The target is a YpoC-like domain-containing protein from Bacillaceae.

Target sequence: MDITVPRELKHPLFFPDVNLKGIGREGEGIFFFPELLYYTEHSGLAPWLNSENEIPKLADKWKRIKDELVSLLKKRNIDIGLQMLKGIEIYFTLLFWSNEKPVQLFEWEKEVKLLDCKPINLVERLGFIVAKYHTYPAFIQLSELFTEQQKHYARKITIEKYKQK

Starting minibinder: MTEAERRARQARKLQEAVDEVSDGDGRLNEARVRERYGDPEDAALFMRFFRRMRGGADIPPDYTAEDELDYAELMAVSYPDAPVFRAILA

This is the structural model for those sequences.
Amino acid sequence: MDITVPRELKHPLFFPDVNLKGIGREGEGIFFFPELLYYTEHSGLAPWLNSENEIPKLADKWKRIKDELVSLLKKRNIDIGLQMLKGIEIYFTLLFWSNEKPVQLFEWEKEVKLLDCKPINLVERLGFIVAKYHTYPAFIQLSELFTEQQKHYARKITIEKYKQK
Amino acid sequence: MTEAERRARQARKLQEAVDEVSDGDGRLNEARVRERYGDPEDAALFMRFFRRMRGGADIPPDYTAEDELDYAELMAVSYPDAPVFRAILA
């Protein structure tokens, strides 16, 4: 199937070409595939509304990407950019889905300010990661954002379950 | 005056700060950090930086002084109420 990247997902790092052609049904190699289908009305699935079941899957994906990045960083003359982009995608997904919202990449700096479940100083920290994603400091900061986000989400879910009782 | 000269001065000041809290084998001396930075928040922030950028077992072989300086700048803007990195980078 052929899809034009919707405004909500326009970002030069994840979608350098906005005309996506020959997309497989499972979205192999496509960043933000659930949001892509949702924003273009090719699917009504909204996994961000099922966050308790989806967030653990994102944590598992990050664990695997992080282990790959640690291994790559031990080598000389290796560009970590592709694995970092995969990690940044997972982080955006974890961030927005923790707030029961689909990922919004266009002007994300404004959008993340509206989120309640997030690390402190997120715009500055995530902006650094996006600008410097090929670097070791960006990897360290990304790792910290993941840890903080997971902690905030766990507290949110614990509080919500307590209120139900 | 040039951007390159400014960056080089900043790197020297950062290295001096690191050296003043390092022991003879390059390890972090927490007592020296607390003596050098009387404010506990500044001390904690500098120790956090040191552990990540100098003290980790997994610091990559291609890690550069520019990478370190970029991270110090991030610390300065991320924690504006703790002047330690703003002062080093001045």
């Amino acid at each position: 199937m052929d899809i034009t990247v919707p405004r909500e997902l326009k970002h030069p790092l994840f979608f350098p070409d906005v005309n996506l052609k020959g997309i497989g049904r499972e979205g192999e190699g496509i960043f933000f595939f659930p949001e892509l289908l949702y924003y273009t009305e090719h699917s009504g699935l909204a996994p961000w509304l099922n966050s308790e079941n989806e967030i653990p899957k994102l944590a598992d994906k990050w664990k695997r990407i992080k282990d790959e990045l640690v291994s790559l960083l031990k080598k000389r003359n290796i560009d970590i950019g592709l694995q970092m982009l995969k990690g940044i995608e997972i982080y955006f997904t974890l961030l927005f889905w923790s707030n029961e919202k689909p990922v919004q990449l266009f002007e994300w700096e404004k959008e993340v300010k509206l989120l309640d479940c997030k690390p402190i100083n997120l715009v500055e920290r995530l902006g650094f990661i996006v600008a410097k994603y090929h670097t070791y400091p960006a990897f360290i900061q990304l790792s910290e954002l993941f840890t903080e986000q997971q902690k905030h989400y766990a507290r949110k879910i614990t509080i919500e379950k307590y209120k139900q009782k | 005056m040039t951007e390159a000269e400014r960056r080089a001065r900043q790197a020297r000041k950062l290295q001096e700060a690191v050296d003043e809290v390092s022991d003879g084998d390059g390890r972090l001396n927490e007592a020296r950090v607390r003596e050098r930075y009387g404010d506990p928040e500044d001390a904690a922030l500098f120790m956090r930086f040191f552990r990540r950028m100098r003290g980790g077992a997994d610091i990559p072989p291609d890690y550069t002084a520019e990478d370190e300086l970029d991270y110090a700048e991030l610390m300065a803007v991320s924690y504006p109420d703790a002047p330690v990195f703003r002062a080093i980078l001045a």

Every structure and outcome here reflects how a predictive model sees the interface, and none is a laboratory measurement.

Problem 1. The starting design is the first template, the running best on which each candidate is built and judged. Binder M53, in helix 3, rests against target Y136, P137 and I140, while loop residue Y79 grazes target N121. What does M53E/Y79Q do?

Solution. The candidate is less likely to bind, by the model, and is dropped. E53 only brushes Y136, and binder R48 loses its salt bridge to target E144. Q79 remains peripheral, so the likelier cause is a charge replacing methionine on a nonpolar patch.

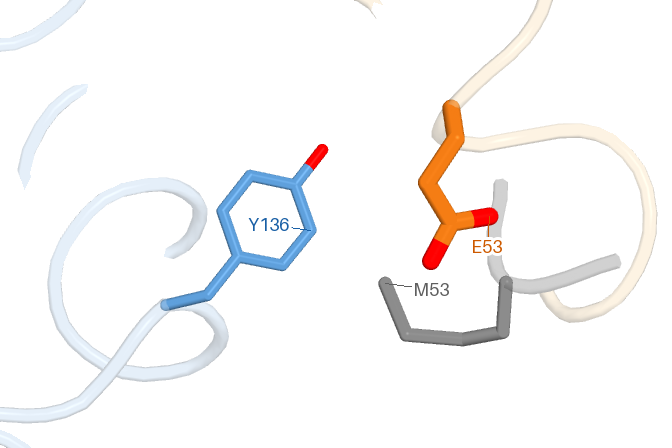
M53E near target Y136, with the old binder laid onto the new pose, the old side chain gray, the new one orange and target residues blue. Throughout, dashed lines are the polar contacts of just the one model drawn; only those that persist from model to model count as bonds in the text.

Problem 2. In the binder loop before helix 4, P60 lies against target L73 and Y136, and P61 against target K74 and R76. How does P60I/P61K fare?

Solution. The predicted loss is large. I60 keeps both partners, but K61 retains only R76. Removing the prolines may loosen the loop, and lysine adds positive charge beside a basic stretch of the target.

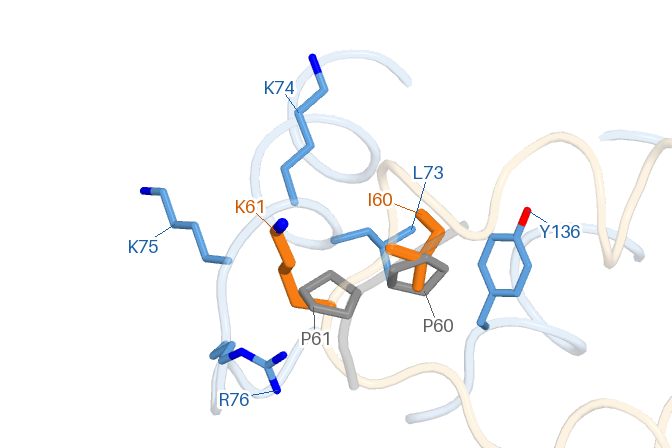
P60I/P61K with target L73, K74, K75, R76 and Y136.

Problem 3. Binder R52, in helix 3, touches target I140, forms a salt bridge with E144 and makes a backbone hydrogen bond to Y136. Binder L74, in helix 4, meets target F128 and Q141. What follows from R52Q/L74H?

Solution. This is a predicted gain, and the candidate becomes the template. Q52 keeps the Y136 and I140 contacts and hydrogen-bonds to E144. H74 lies against target R125 and F128 and hydrogen-bonds to Q141. Both plausibly suit sites that mix polar and nonpolar groups, though the credit cannot be divided.

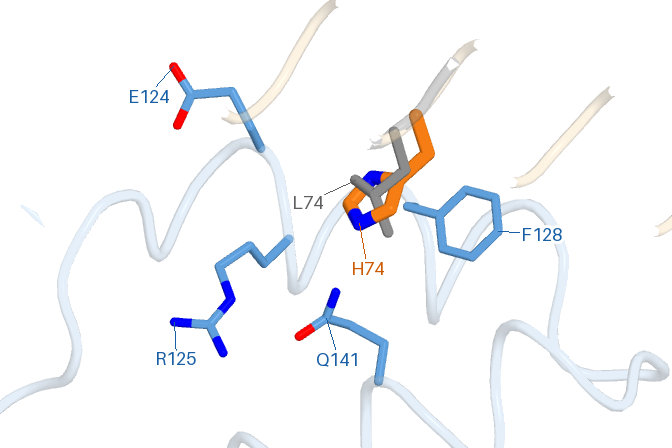
L74H with target E124, R125, F128 and Q141.

Problem 4. Binder loop residue I59 now touches target Y136, and Y71, in helix 4, covers target F128 and P137. What is expected of I59V/Y71Q?

Solution. The pair is predicted to diminish binding sharply. V59 hardly reaches Y136, and Q71 shifts to target I140 and a hydrogen bond with Q141. That bond apparently cannot replace an aromatic ring over F128 and P137.

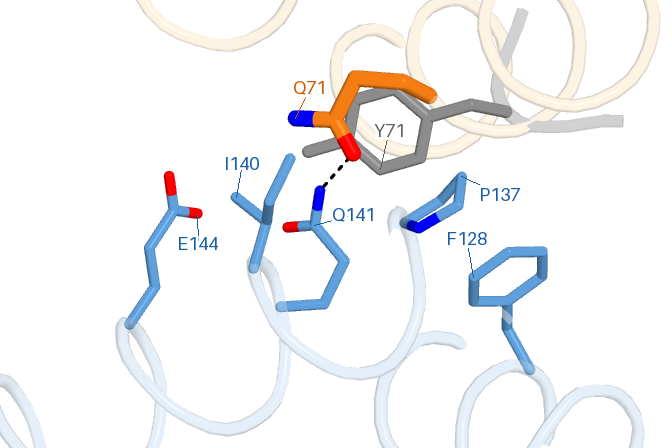
Y71Q with target F128, P137, I140, Q141 and E144.

Problem 5. Binder loop residue D62 forms a salt bridge with target R76 and a hydrogen bond to the N77 backbone. Binder D70, in helix 4, pairs with target K132. How does D62W/D70I compare?

Solution. By the model, it is less likely to bind. W62 touches target L73 and R76 and hydrogen-bonds to the L73 and K75 backbone, while I70 meets target F128 and P137. Both salt bridges are gone, which suggests that added nonpolar bulk does not repay the lost charge pairing.

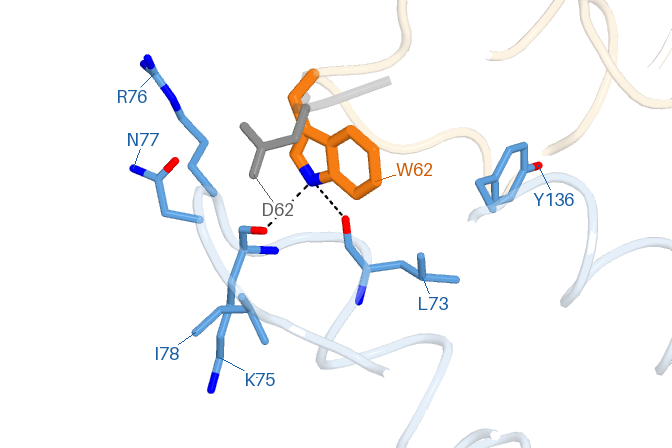
D62W with target L73, K75, R76, N77, I78 and Y136.

Problem 6. Binder I59 contacts target Y136, while H74 touches target R125 and F128 and hydrogen-bonds to Q141. What does I59P/H74L do?

Solution. Predicted binding is about unchanged, so the template stays. P59 has no lasting contact, and L74 sits against F128 and Q141 without the hydrogen bond. Unless the mutations offset each other, neither that bond nor the I59 contact is essential.

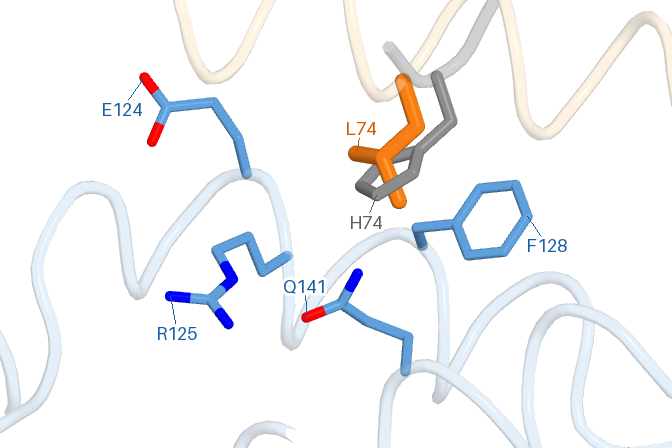
H74L with target E124, R125, F128 and Q141.

Problem 7. Binder P60 rests on target L73 and Y136, and S78, in helix 4, makes a backbone hydrogen bond to target N121. How does P60L/S78V fare?

Solution. The result is a predicted loss. L60 only skims L73, and both it and binder I59 leave Y136, while V78 touches N121 without the bond. Proline may be holding the loop against the target, although valine, which fits helices poorly, could also contribute.

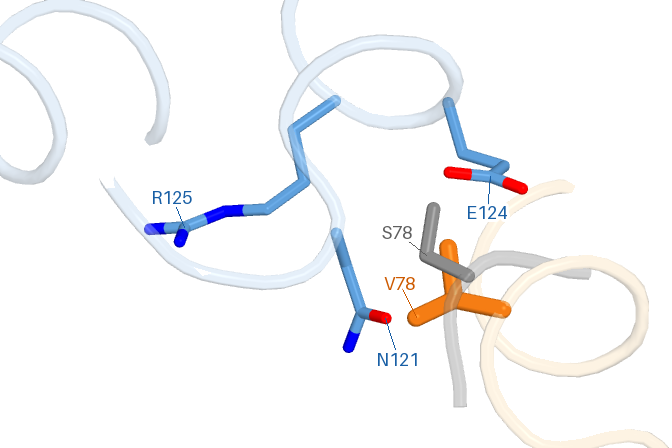
S78V with target N121, E124 and R125.

Problem 8. Binder P61 meets target K74 and R76, and Y71 meets target F128 and P137. What follows from P61E/Y71H?

Solution. The candidate is far less likely to bind, by the model, which cannot place it reliably, so no contacts can be read. Glutamate might seem suited to basic neighbours, but losing proline's rigidity, tyrosine's larger ring or both may matter more.

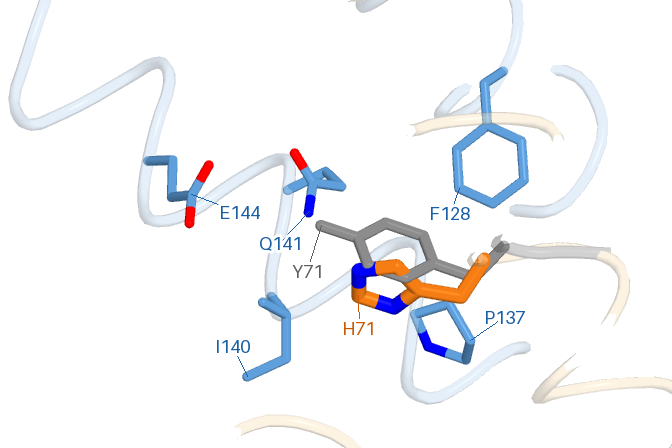
Y71H with target F128, P137, I140, Q141 and E144.

Problem 9. Binder P61 lies against target K74 and R76, while Y79 just brushes target N121 and R125. What is expected of P61L/Y79V?

Solution. A large loss is predicted, again without a trustworthy bound structure. Since Y79 contributes little contact, suspicion falls on the missing proline, though Y79 could also support the binder's own fold.

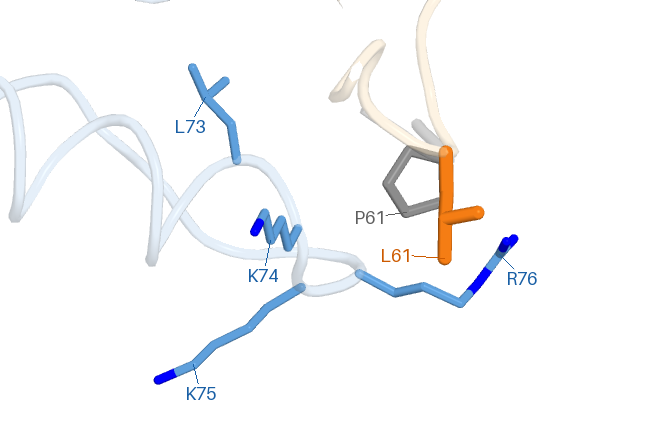
P61L with target L73, K74, K75 and R76.

Problem 10. Binder Q52 touches target I140, hydrogen-bonds to E144 and makes a backbone hydrogen bond to Y136. Binder D70 pairs with target K132. How does Q52I/D70E compare?

Solution. These mutations are predicted to diminish binding greatly. E70 preserves the salt bridge, whereas I52 keeps only the I140 contact. The likelier culprit is isoleucine, whose side chain offers E144 no hydrogen bond.

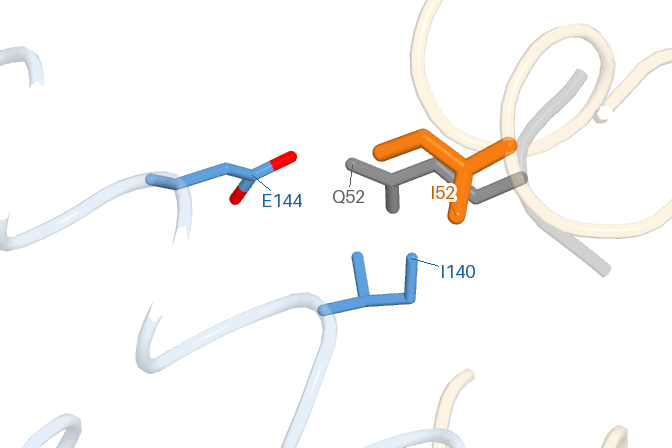
Q52I with target I140 and E144.

Problem 11. Binder R48, in helix 3, now only grazes target E144, and S78 makes a backbone hydrogen bond to target N121. What does R48K/S78G do?

Solution. The model sees essentially no difference, and the template is kept. K48 forms a salt bridge with E144, and G78 retains the backbone bond, which needs no side chain. The new bridge may be worth little, or glycine's cost to the helix may cancel it.

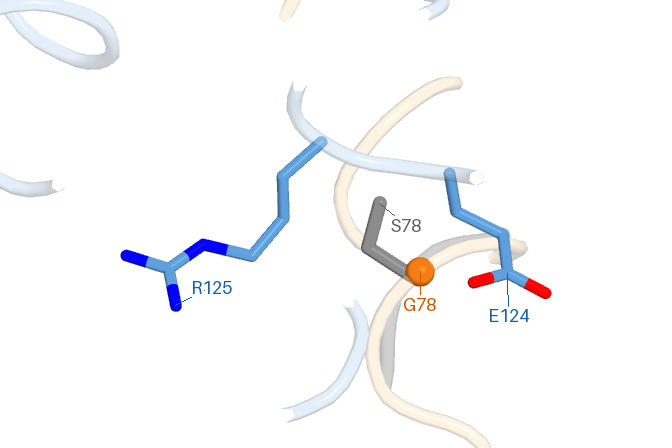
S78G with target E124 and R125.

Problem 12. Binder D62 pairs with target R76 and hydrogen-bonds to the N77 backbone, while Y79 lightly touches target N121 and R125. How does D62E/Y79F fare?

Solution. Binding is predicted to weaken. E62 still touches R76 and bonds to N77, but the salt bridge is lost, and binder P60 leaves target L73 and Y136. F79 stays marginal. Glutamate's extra length may push the loop out of position even though the charge is the same.

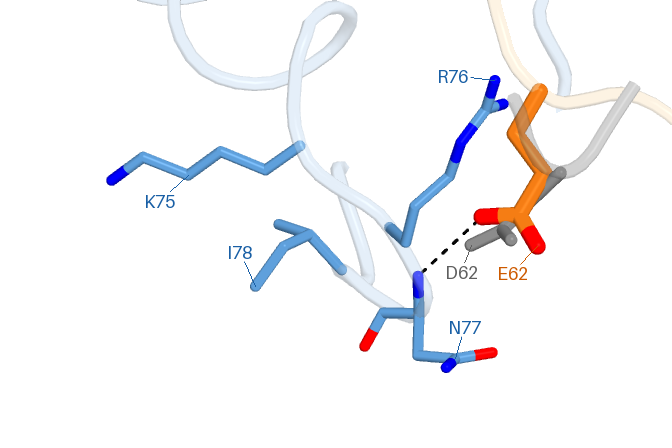
D62E with target K75, R76, N77 and I78.

Problem 13. Binder Q52 engages target Y136, I140 and E144, and I59 also leans on Y136. What follows from Q52V/I59Y?

Solution. The predicted loss is severe, and the binder's placement is too uncertain to interpret. Valine, like isoleucine, cannot hydrogen-bond to E144 through its side chain, which may be the problem, but a bulky Y59 could also disturb the loop.

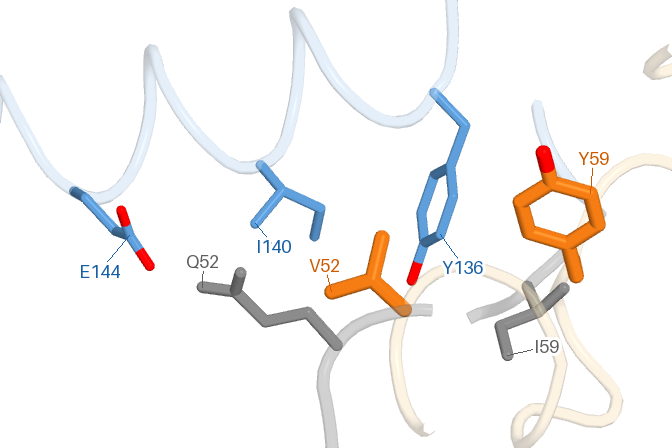
Q52V/I59Y with target Y136, I140 and E144.

Problem 14. Binder P61 touches target K74 and R76, and D62 pairs with R76 and bonds to the N77 backbone. What is expected of P61W/D62E?

Solution. By the model, the candidate is much less likely to bind. W61 touches only R76, and E62 keeps only the bond to N77. The drop exceeds that of D62E/Y79F, suggesting that replacing P61 carries its own cost.

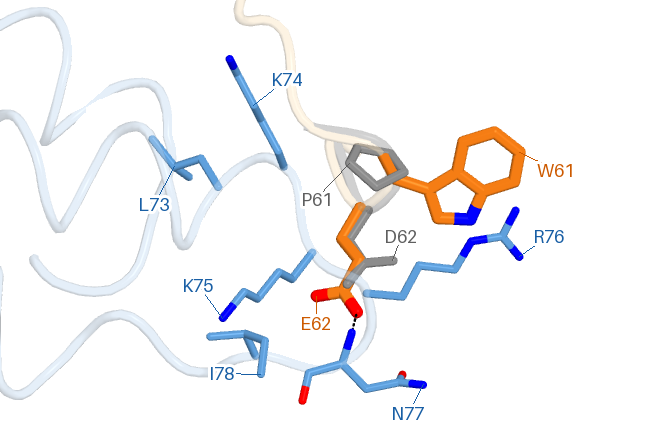
P61W/D62E with target L73, K74, K75, R76, N77 and I78.

Problem 15. Binder I59 rests against target Y136, and S78 makes a backbone hydrogen bond to target N121. How does I59L/S78L compare?

Solution. The pair is predicted to boost binding and becomes the template. L78 lies against target N121 and E124, and binder Y63 gains target P137. L59 has no stable contact, and binder Q52 and M53 also let go of Y136. Leucine at 78 suits a helix better than valine and reaches farther, a plausible but unisolated source of the gain.

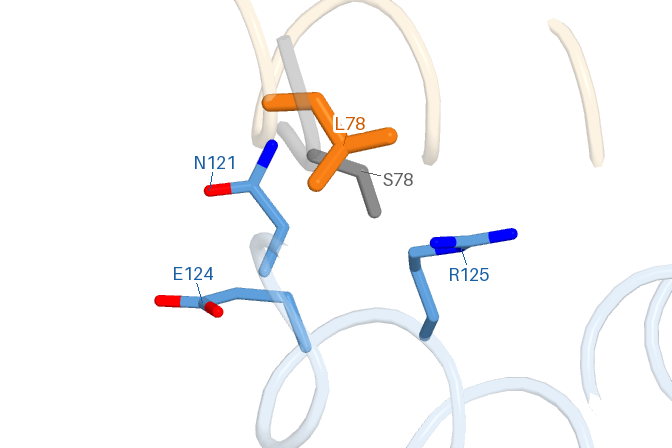
S78L with target N121, E124 and R125.

Problem 16. Binder D62 now touches target R76 and hydrogen-bonds to the backbone of N77 and I78. Its loop neighbour Y63 covers target Y136 and P137. What does D62K/Y63N do?

Solution. Predicted binding falls steeply. K62 holds no steady contact, N63 only skims target T135, Y136 and P137, and binder M53 loses target P137 and I140. Lysine is probably repelled by R76, and asparagine is probably too small and polar to replace the ring.

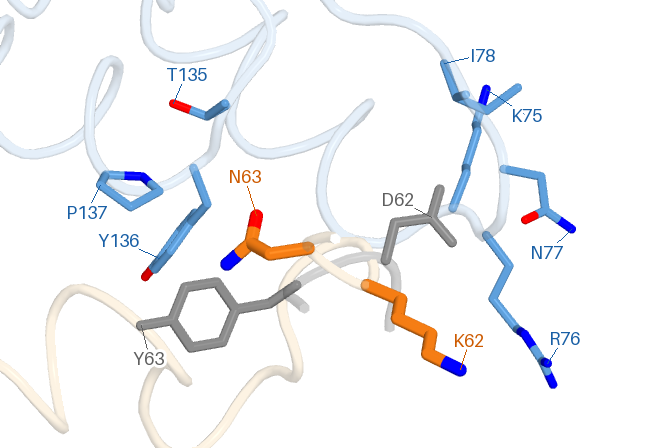
D62K/Y63N with target K75, R76, N77, I78, T135, Y136 and P137.

Problem 17. Binder G38 and D58 both lie in loops, and neither is in lasting contact with the target. How does G38P/D58H fare?

Solution. The candidate is more likely to bind, by the model, and becomes the template. Neither new residue steadily touches the target, and binder D67 loses a contact with target T135, so the contacts do not explain the gain. Proline might stiffen its loop, but that is conjecture.

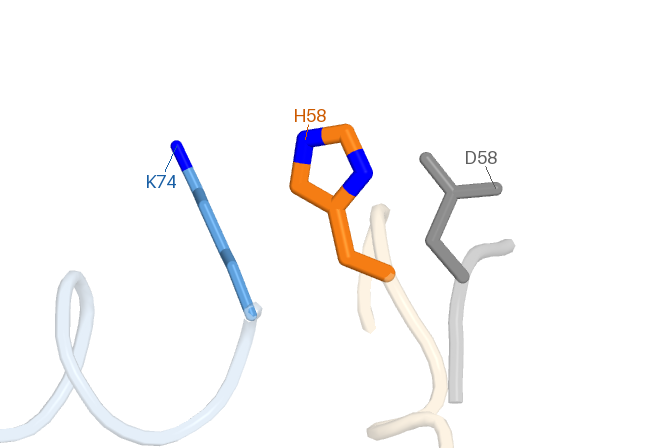
D58H with target K74.

Problem 18. Binder P61 meets target K74 and R76, while H74 touches target R125 and F128 and hydrogen-bonds to Q141. What follows from P61L/H74N?

Solution. This is a large predicted loss, and the template stands. L61 touches target K74, K75 and R76, while N74 keeps only F128. Leucine's wider contact may not compensate for proline's backbone constraint, and asparagine may be too short to span its site.

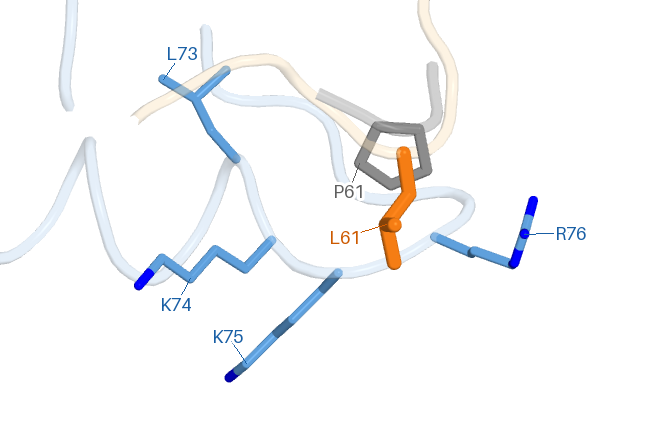
P61L with target L73, K74, K75 and R76.

The best design overall is candidate 17, which carries G38P/R52Q/D58H/I59L/L74H/S78L. It has a confidently modelled interface and is predicted to be far more likely to bind than the start.

Final sequence: MTEAERRARQARKLQEAVDEVSDGDGRLNEARVRERYPDPEDAALFMRFFRQMRGGAHLPPDYTAEDELDYAEHMAVLYPDAPVFRAILA

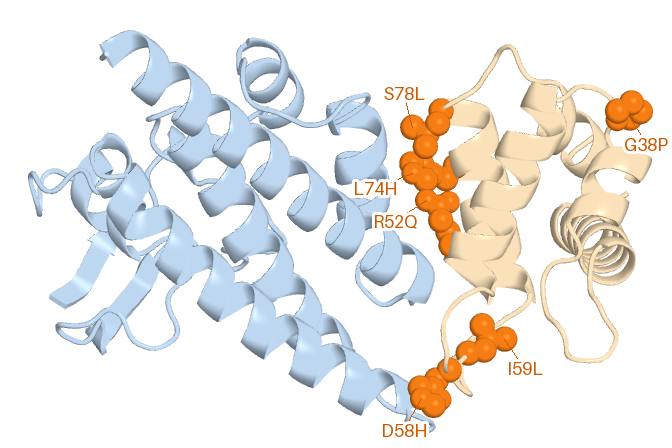
The final complex, with the target pale blue, the binder pale orange and side chains that differ from the start as orange spheres.

Because mutations came in pairs, the preferences at single positions are inferences. Against the target's stretch from L73 to N77, the predictions favor a rigid binder loop ending in a short acid: P60, P61 and D62. Every candidate that replaces one of these loses ground, heavily so whenever P61 changes. Over the target's nonpolar surface of F128, Y136, P137 and I140, they favor methionine at binder 53 and tyrosines at 63 and 71.

Around that core, the predictions favor a hydrogen-bond donor such as glutamine at binder 52 for target E144, and aspartate at 70 for target K132. Histidine or leucine serves at binder 74, beside target F128 and Q141, and leucine appears to suit 78, beside target N121 and R125.

The changes they disfavor are replacing the loop prolines, adding positive charge near target R76, lengthening binder D62, putting charged or smaller polar side chains on the nonpolar surface, and placing isoleucine or valine at binder 52.